The target was Peptidase M23, from an unclassified Streptomyces.

Its sequence: MNRLMRHSVTALAAAAFAVGGLAGTAQAAPAAPSGGDPTLTDVYIWATGVNLRQHPTRNSNVLAVRSTYWLDAVCQKRGEYVHDPAVGGNSWWTAVQEFSGSDIAWVNNLYLRGGEKIAGVPDC

The starting nanobody, numbered sequentially rather than by an antibody scheme: QLQLVESGGGLVQAGGSLRLSCTASGSTILEGWFRQGPGKEREFVAYIVVGSGTTYYADSVKGRFTISRDNAKNTLYLQMNSLKSEDTAVYYCAALTDSTYSSFVWGKGTRVTVSS

Computed backbone of the complex, before any changes:
Amino acid sequence: MNRLMRHSVTALAAAAFAVGGLAGTAQAAPAAPSGGDPTLTDVYIWATGVNLRQHPTRNSNVLAVRSTYWLDAVCQKRGEYVHDPAVGGNSWWTAVQEFSGSDIAWVNNLYLRGGEKIAGVPDC
Amino acid sequence: QLQLVESGGGLVQAGGSLRLSCTASGSTILEGWFRQGPGKEREFVAYIVVGSGTTYYADSVKGRFTISRDNAKNTLYLQMNSLKSEDTAVYYCAALTDSTYSSFVWGKGTRVTVSS
């Protein structure tokens, strides 16, 4: 398992934004890893320094930080609306299975590929 | 606070079946079963997403175990068929609520022993 080399905790995702604008662009996401849990839905963090949180709100502890990373998603629900001036806004949060000590973490869909609400991830 | 009460564990011969039950005292958004075998780390067995009914299984149990719930009784089940000795473990019911979100509330566990 490669070490996470990025340590930017102020990941506004402003510098690495690809706001739904990947409509047919040559900048493709890497293929989903084959070593993930095959029974869960894979989702992809497209940005750097993205906080995985205890609650579906920025007013909660950061459990992990991930950059350009595949995760196993369980379900999605509405939580805090997050606005990022460089990226847009989103009120949907996805519950992801975490590998290290925590059971579930929440990530705002703004930083996941798949638009506002991600197809293939069930509603909680 | 949410309470989870498990039952149904016991001693069973390889190839046999058991059904575990877990009654929740309140509303949940995600429910699951985990297990911990002797000298092993806790491992995921199955989830059910309460709102959608979507289920997930670990590869090691797929096709043999079925997670389900009775919404009226607020009760989670794990039907375990074709049991193997490697299924021997303490089985834990787990759930998330709208207030916990990232930390499962855990039952006390129920022991399943599969003998040859």

Every structure and binding verdict here came from computation, not from experiment.

## Mutant 1

We began with the binder mutations T54I and T100L, and computed binding went up. Position 54 kept its contact with target P122. T100 had only grazed target Q54 and H55, whereas leucine lay against P56, T57 and G79. A larger nonpolar side chain may have suited those loops, but the whole binder shifted and neither mutation was tested alone. This became our template, the best design so far.

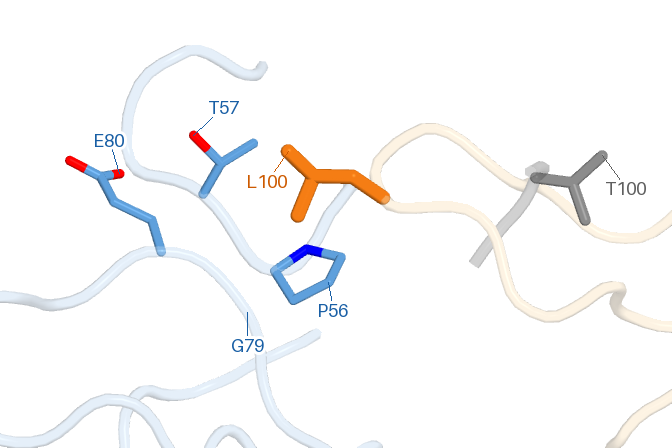
T100L near target P56, T57, G79 and E80 (blue), with the old side chain (gray) overlaid on the pose of the new one (orange). The close-ups each come from a single predicted structure, whose polar contacts are dashed; only those that persist from model to model count as bonds in the text.

## Mutant 2

F104Y was predicted to bind far worse than the template. The phenylalanine had rested on target I104, and with tyrosine the binder could not be placed reliably. The only addition was a hydroxyl, which perhaps lacked room or a hydrogen-bond partner.

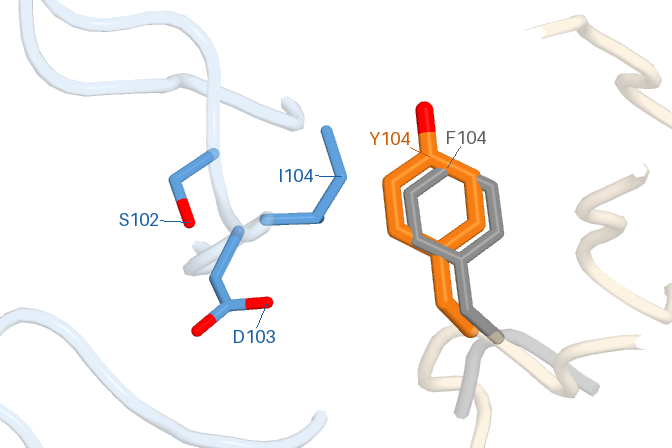
F104Y beside target S102, D103 and I104.

## Mutant 3

Y56K with Y101S came out far behind in the prediction. Y56 had covered target T39, L40, V74 and P122 and hydrogen-bonded to the V74 backbone. Y101 had touched target H55 and T57, with hydrogen bonds to H55 and N59. No dependable complex emerged, and losing either ring could have been responsible.

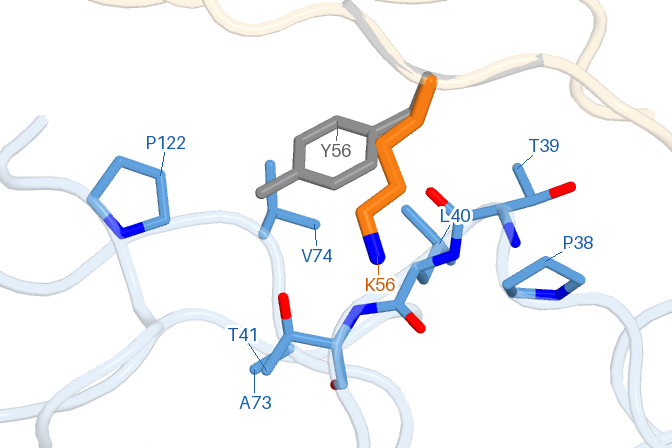
Y56K, overlaid on the template's pose, near target T39, L40, V74 and P122.

## Mutant 4

With Y101Q and S102N, computed binding went down sharply. Both original residues had hydrogen-bonded to target H55 through their backbones. The replacements could in principle do the same, yet the docking became uncertain, possibly because glutamine lacked tyrosine's flat packing surface.

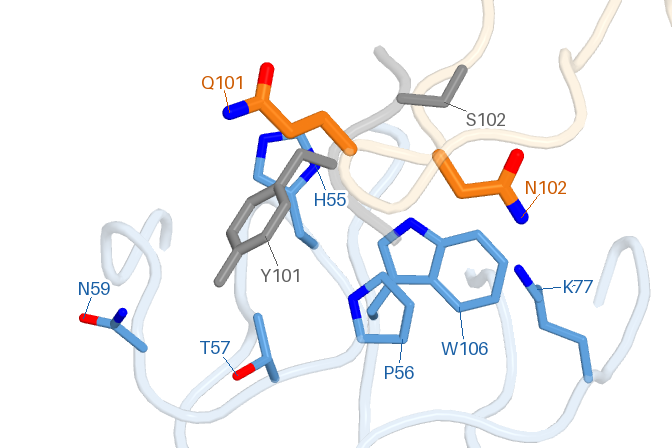
Y101Q and S102N among target H55, P56, T57, N59 and W106.

## Mutant 5

Next came Y47V, which was predicted to bind much worse. Y47 had sat against target L40 and V74 while hydrogen-bonding to Q97. Valine is short and has no hydroxyl, which may explain why no convincing binding arrangement remained.

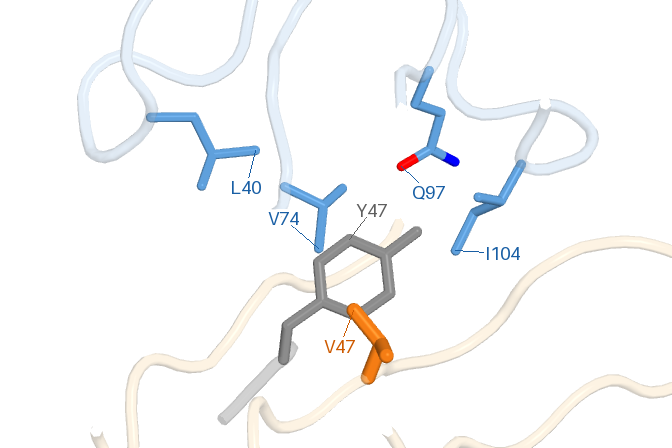
Y47V facing target L40, V74, Q97 and I104.

## Mutant 6

Y47I, at the same position, fell far behind the template in the prediction. Isoleucine still reached target V74, but lost L40 and the hydrogen bond to Q97. Hydrophobicity alone was apparently not enough: the site seemed to need tyrosine's reach, its polar tip, or both.

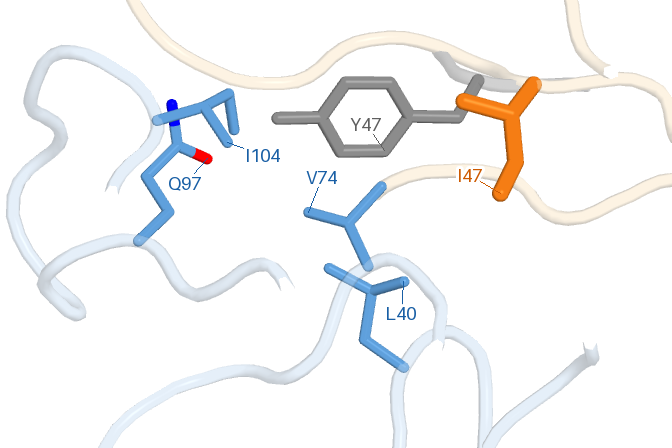
Y47I with target L40, V74, Q97 and I104.

## Mutant 7

V49Q and Y101W together sent computed binding steeply down. V49 had given target C124 a nonpolar neighbor, and Y101 had hydrogen-bonded to target N59. Polar glutamine or bulky tryptophan might have upset these contacts, but we had no trustworthy structure to tell us which.

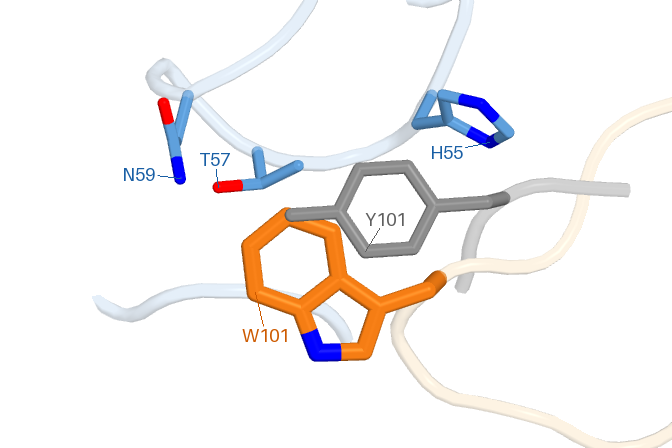
Y101W near target H55, T57 and N59.

## Mutant 8

Y56T alone was predicted to bind far worse, and the binder's placement became unreliable. Threonine kept a hydroxyl, but was probably too short to span target T39, L40, V74 and P122 as the ring had.

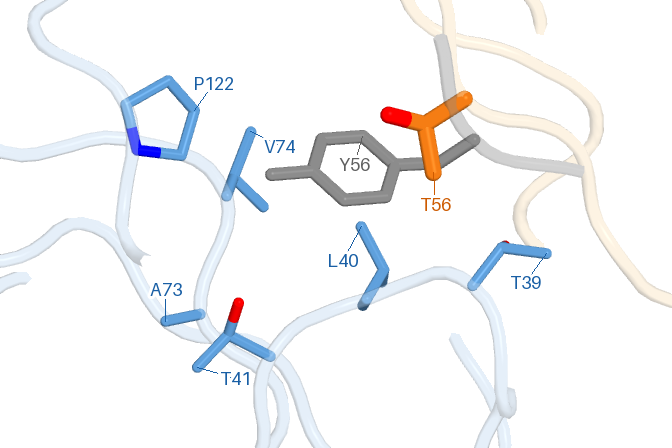
Y56T opposite target T39, L40, V74 and P122.

## Mutant 9

F104S came out behind in the prediction. Serine traded the contact with target I104 for packing and a hydrogen bond with D103, while binder F34 and W106 both let go of target S102. The new polar contact apparently did not repay the lost packing, although serine cost less than tyrosine had.

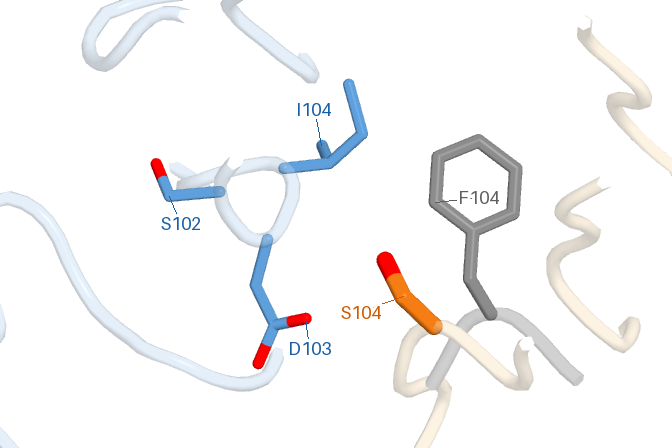
F104S alongside target S102, D103 and I104.

## Mutant 10

With V49I, G51N and S102T, computed binding went up. The longer I49 kept target C124 and added P122, while N51 just brushed C124. T102 retained the backbone hydrogen bond to target H55, added one to W106, and nestled against P56 and W106. Binder Y101 lost its own bond to H55. Fuller packing plausibly helped, though no single mutation could take the credit. All three entered the template.

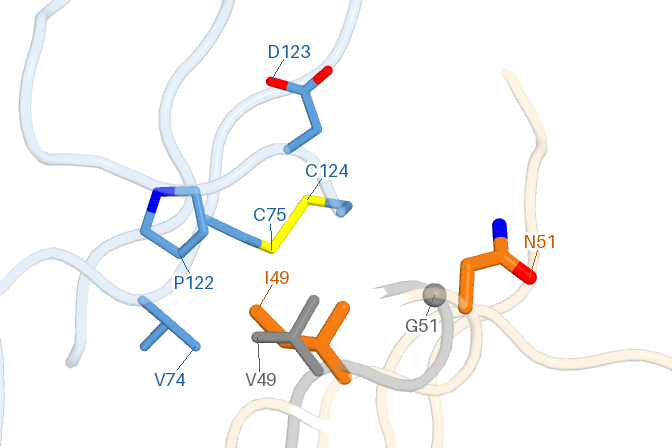
V49I and G51N near target V74, C75, P122 and C124.

## Mutant 11

Y47D with I49L was predicted to bind far worse than the new template, and gave no reliable complex. Aspartate probably put a charge where tyrosine had covered the target's nonpolar L40 and V74. Leucine may also have fitted target P122 and C124 less well.

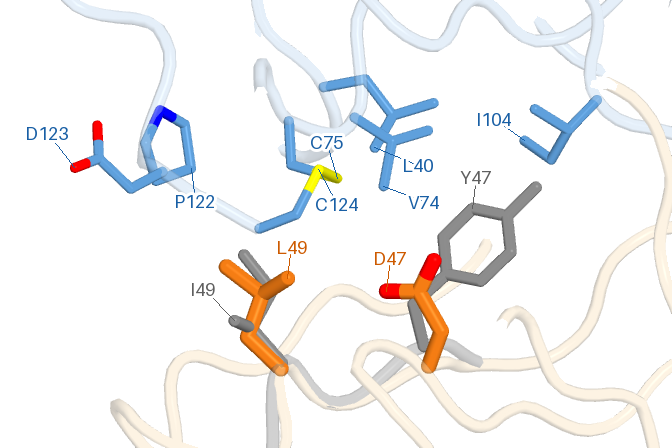
Y47D and I49L, overlaid on the template's pose, near target L40, V74, P122 and C124.

## Mutant 12

The combination of I54L, L100I and F104Y came out far behind in the prediction. L54 still met target P122, but I100 lost T57 and Y104 lost D103. Binder Y56 also gave up its hydrogen bond to target V74. Each mutation looked conservative, but F104Y had been costly alone, making it the leading suspect.

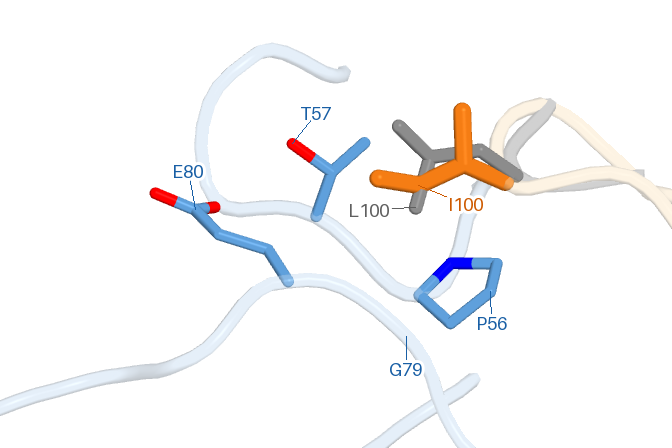
L100I beside target P56, T57, G79 and E80.

## Mutant 13

Y47L and L96T took computed binding down a long way, leaving the docking unresolved. L96 had leaned on target W106, where threonine would offer less nonpolar surface. Leucine at 47 could not make the hydrogen bond to target Q97, and the result matched the earlier losses of that tyrosine.

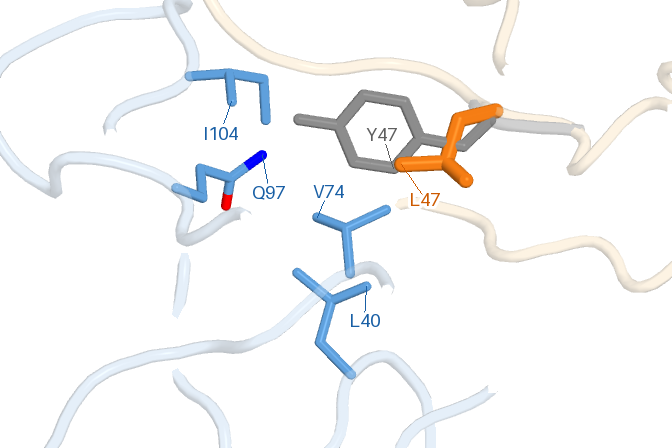
Y47L, overlaid on the template's pose, near target L40, V74, Q97 and I104.

## Mutant 14

L100W with T102I was predicted to bind worse. L100 had fitted against target T57, G79 and E80, whereas tryptophan merely skimmed H55, P56 and T57, so more bulk bought less packing. I102 added contact with target K77 but lost the backbone hydrogen bond to W106, and binder S99 lost its bond to K77. Either mutation may have disturbed this binder loop.

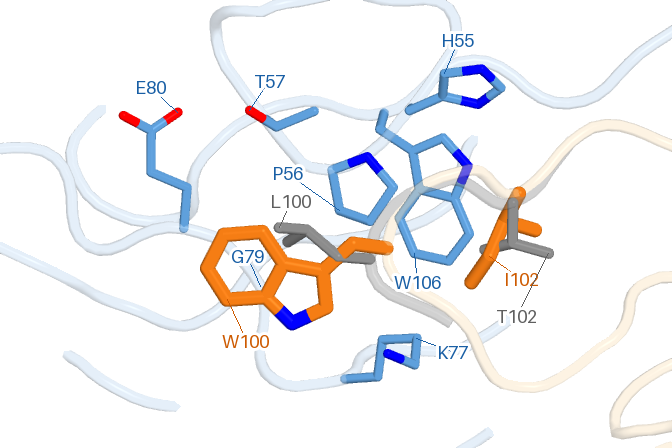
L100W and T102I among target H55, P56, T57, K77 and W106.

## Mutant 15

T102S, a return to the starting residue, came out ahead in the prediction and was carried into the template. Serine kept the backbone hydrogen bonds to target H55 and W106 but no longer packed against W106. Elsewhere, binder R42 and F44 gained hydrogen bonds to the target backbone at S102 and G101, while Y56 and Y101 lost theirs to V74 and N59. The local contacts did not explain the gain, but it suggested that mutant 10 owed its advantage to V49I, G51N or both.

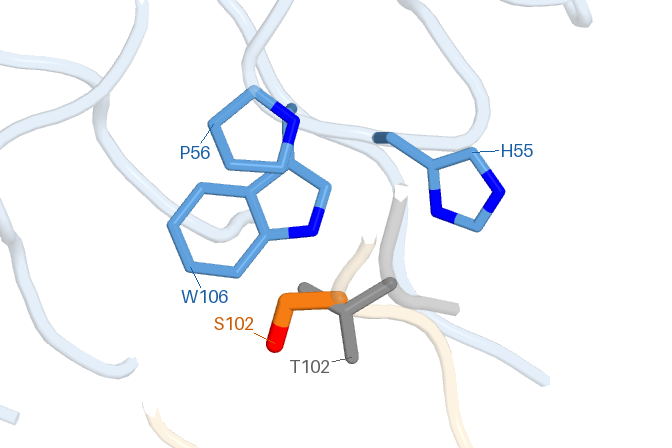
T102S against target H55, P56 and W106.

## Mutant 16

After N51G and L100T, computed binding went far down, with no credible placement of the binder. Both mutations restored starting residues. N51 had hardly touched target C124, whereas L100 had packed against G79 and E80. Losing leucine seemed the likelier cause, though glycine might also have loosened its loop.

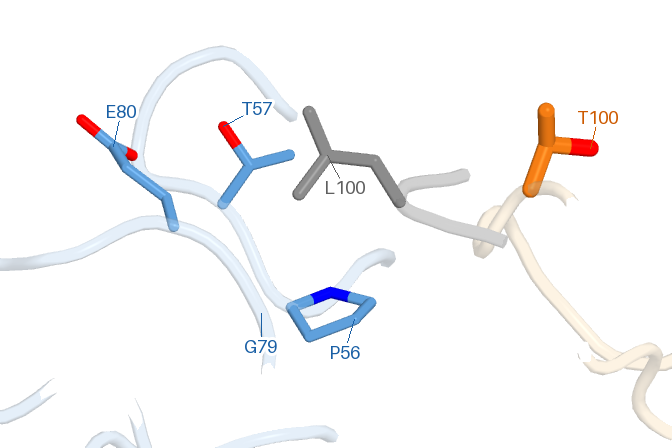
L100T, overlaid on the template's pose, near target P56, T57, G79 and E80.

## Mutant 17

I29V, Y56L and L100Y together fell behind in the prediction. The shorter V29 lost target K77 and C124. L56 kept target L40 and exchanged T39 for P38 and V74, while Y100 left G79 and E80 for H55. The hydrogen bonds from binder R42 and F44 also disappeared, so several losses may have contributed.

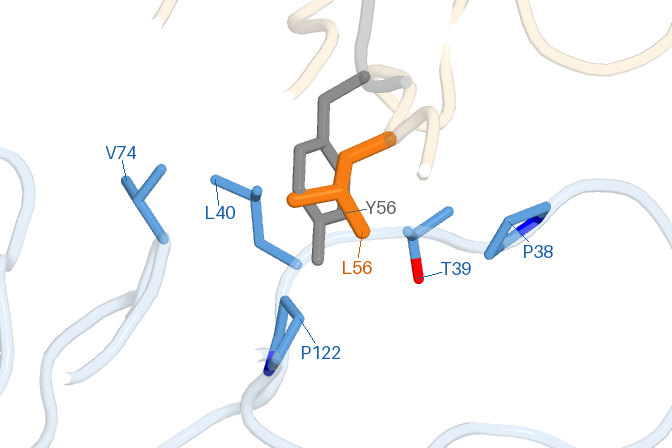
Y56L near target P38, T39, L40 and V74.

## Mutant 18

N51F was predicted to bind worse. Asparagine had lightly touched target C124, and phenylalanine found no steady partner, perhaps leaving its ring exposed. Farther away, binder R42 switched from target S102 to G101, and F44 lost its hydrogen bond to G101.

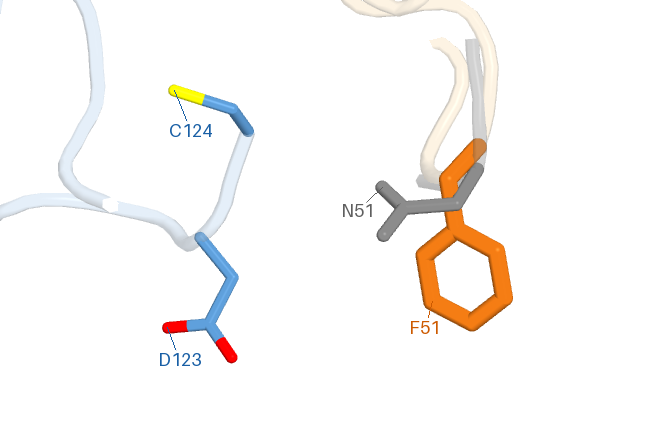
N51F near target D123 and C124.

## The final design

The best design was mutant 15, which carried V49I, G51N, T54I and T100L. It was predicted to bind far better than the start, with a confidently modelled interface.

Its sequence: QLQLVESGGGLVQAGGSLRLSCTASGSTILEGWFRQGPGKEREFVAYIIVNSGITYYADSVKGRFTISRDNAKNTLYLQMNSLKSEDTAVYYCAALTDSLYSSFVWGKGTRVTVSS

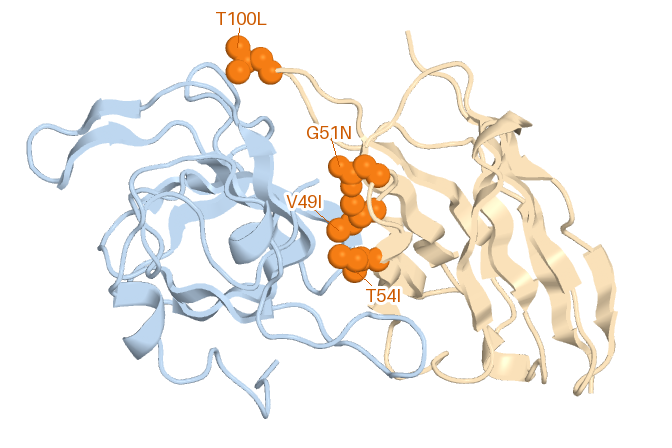
The final complex, with the target pale blue, the binder pale orange and the side chains changed by V49I, G51N, T54I and T100L as orange spheres.

So what did this target want? The predictions favored aromatic residues on the binder: Y47 against target L40, V74 and Q97, Y56 against T39 and L40, and F104 against I104. Y101, beside target H55, also seemed worth keeping, although it was never changed alone.

Around those rings, they favored medium-sized aliphatic side chains: isoleucines at 29, 49 and 54 along target K77, P122 and C124, and leucine at 100 against G79 and E80. These preferences came from combined mutations, so they were less certain. Binder D98 formed a salt bridge with target K77 but went untested. At binder position 102, where the backbone made the hydrogen bonds, small serine was preferred to threonine.

The predictions argued against aliphatic or charged replacements for Y47, threonine at 56, tyrosine or serine at 104, phenylalanine at 51 and, more tentatively, large rings at 100.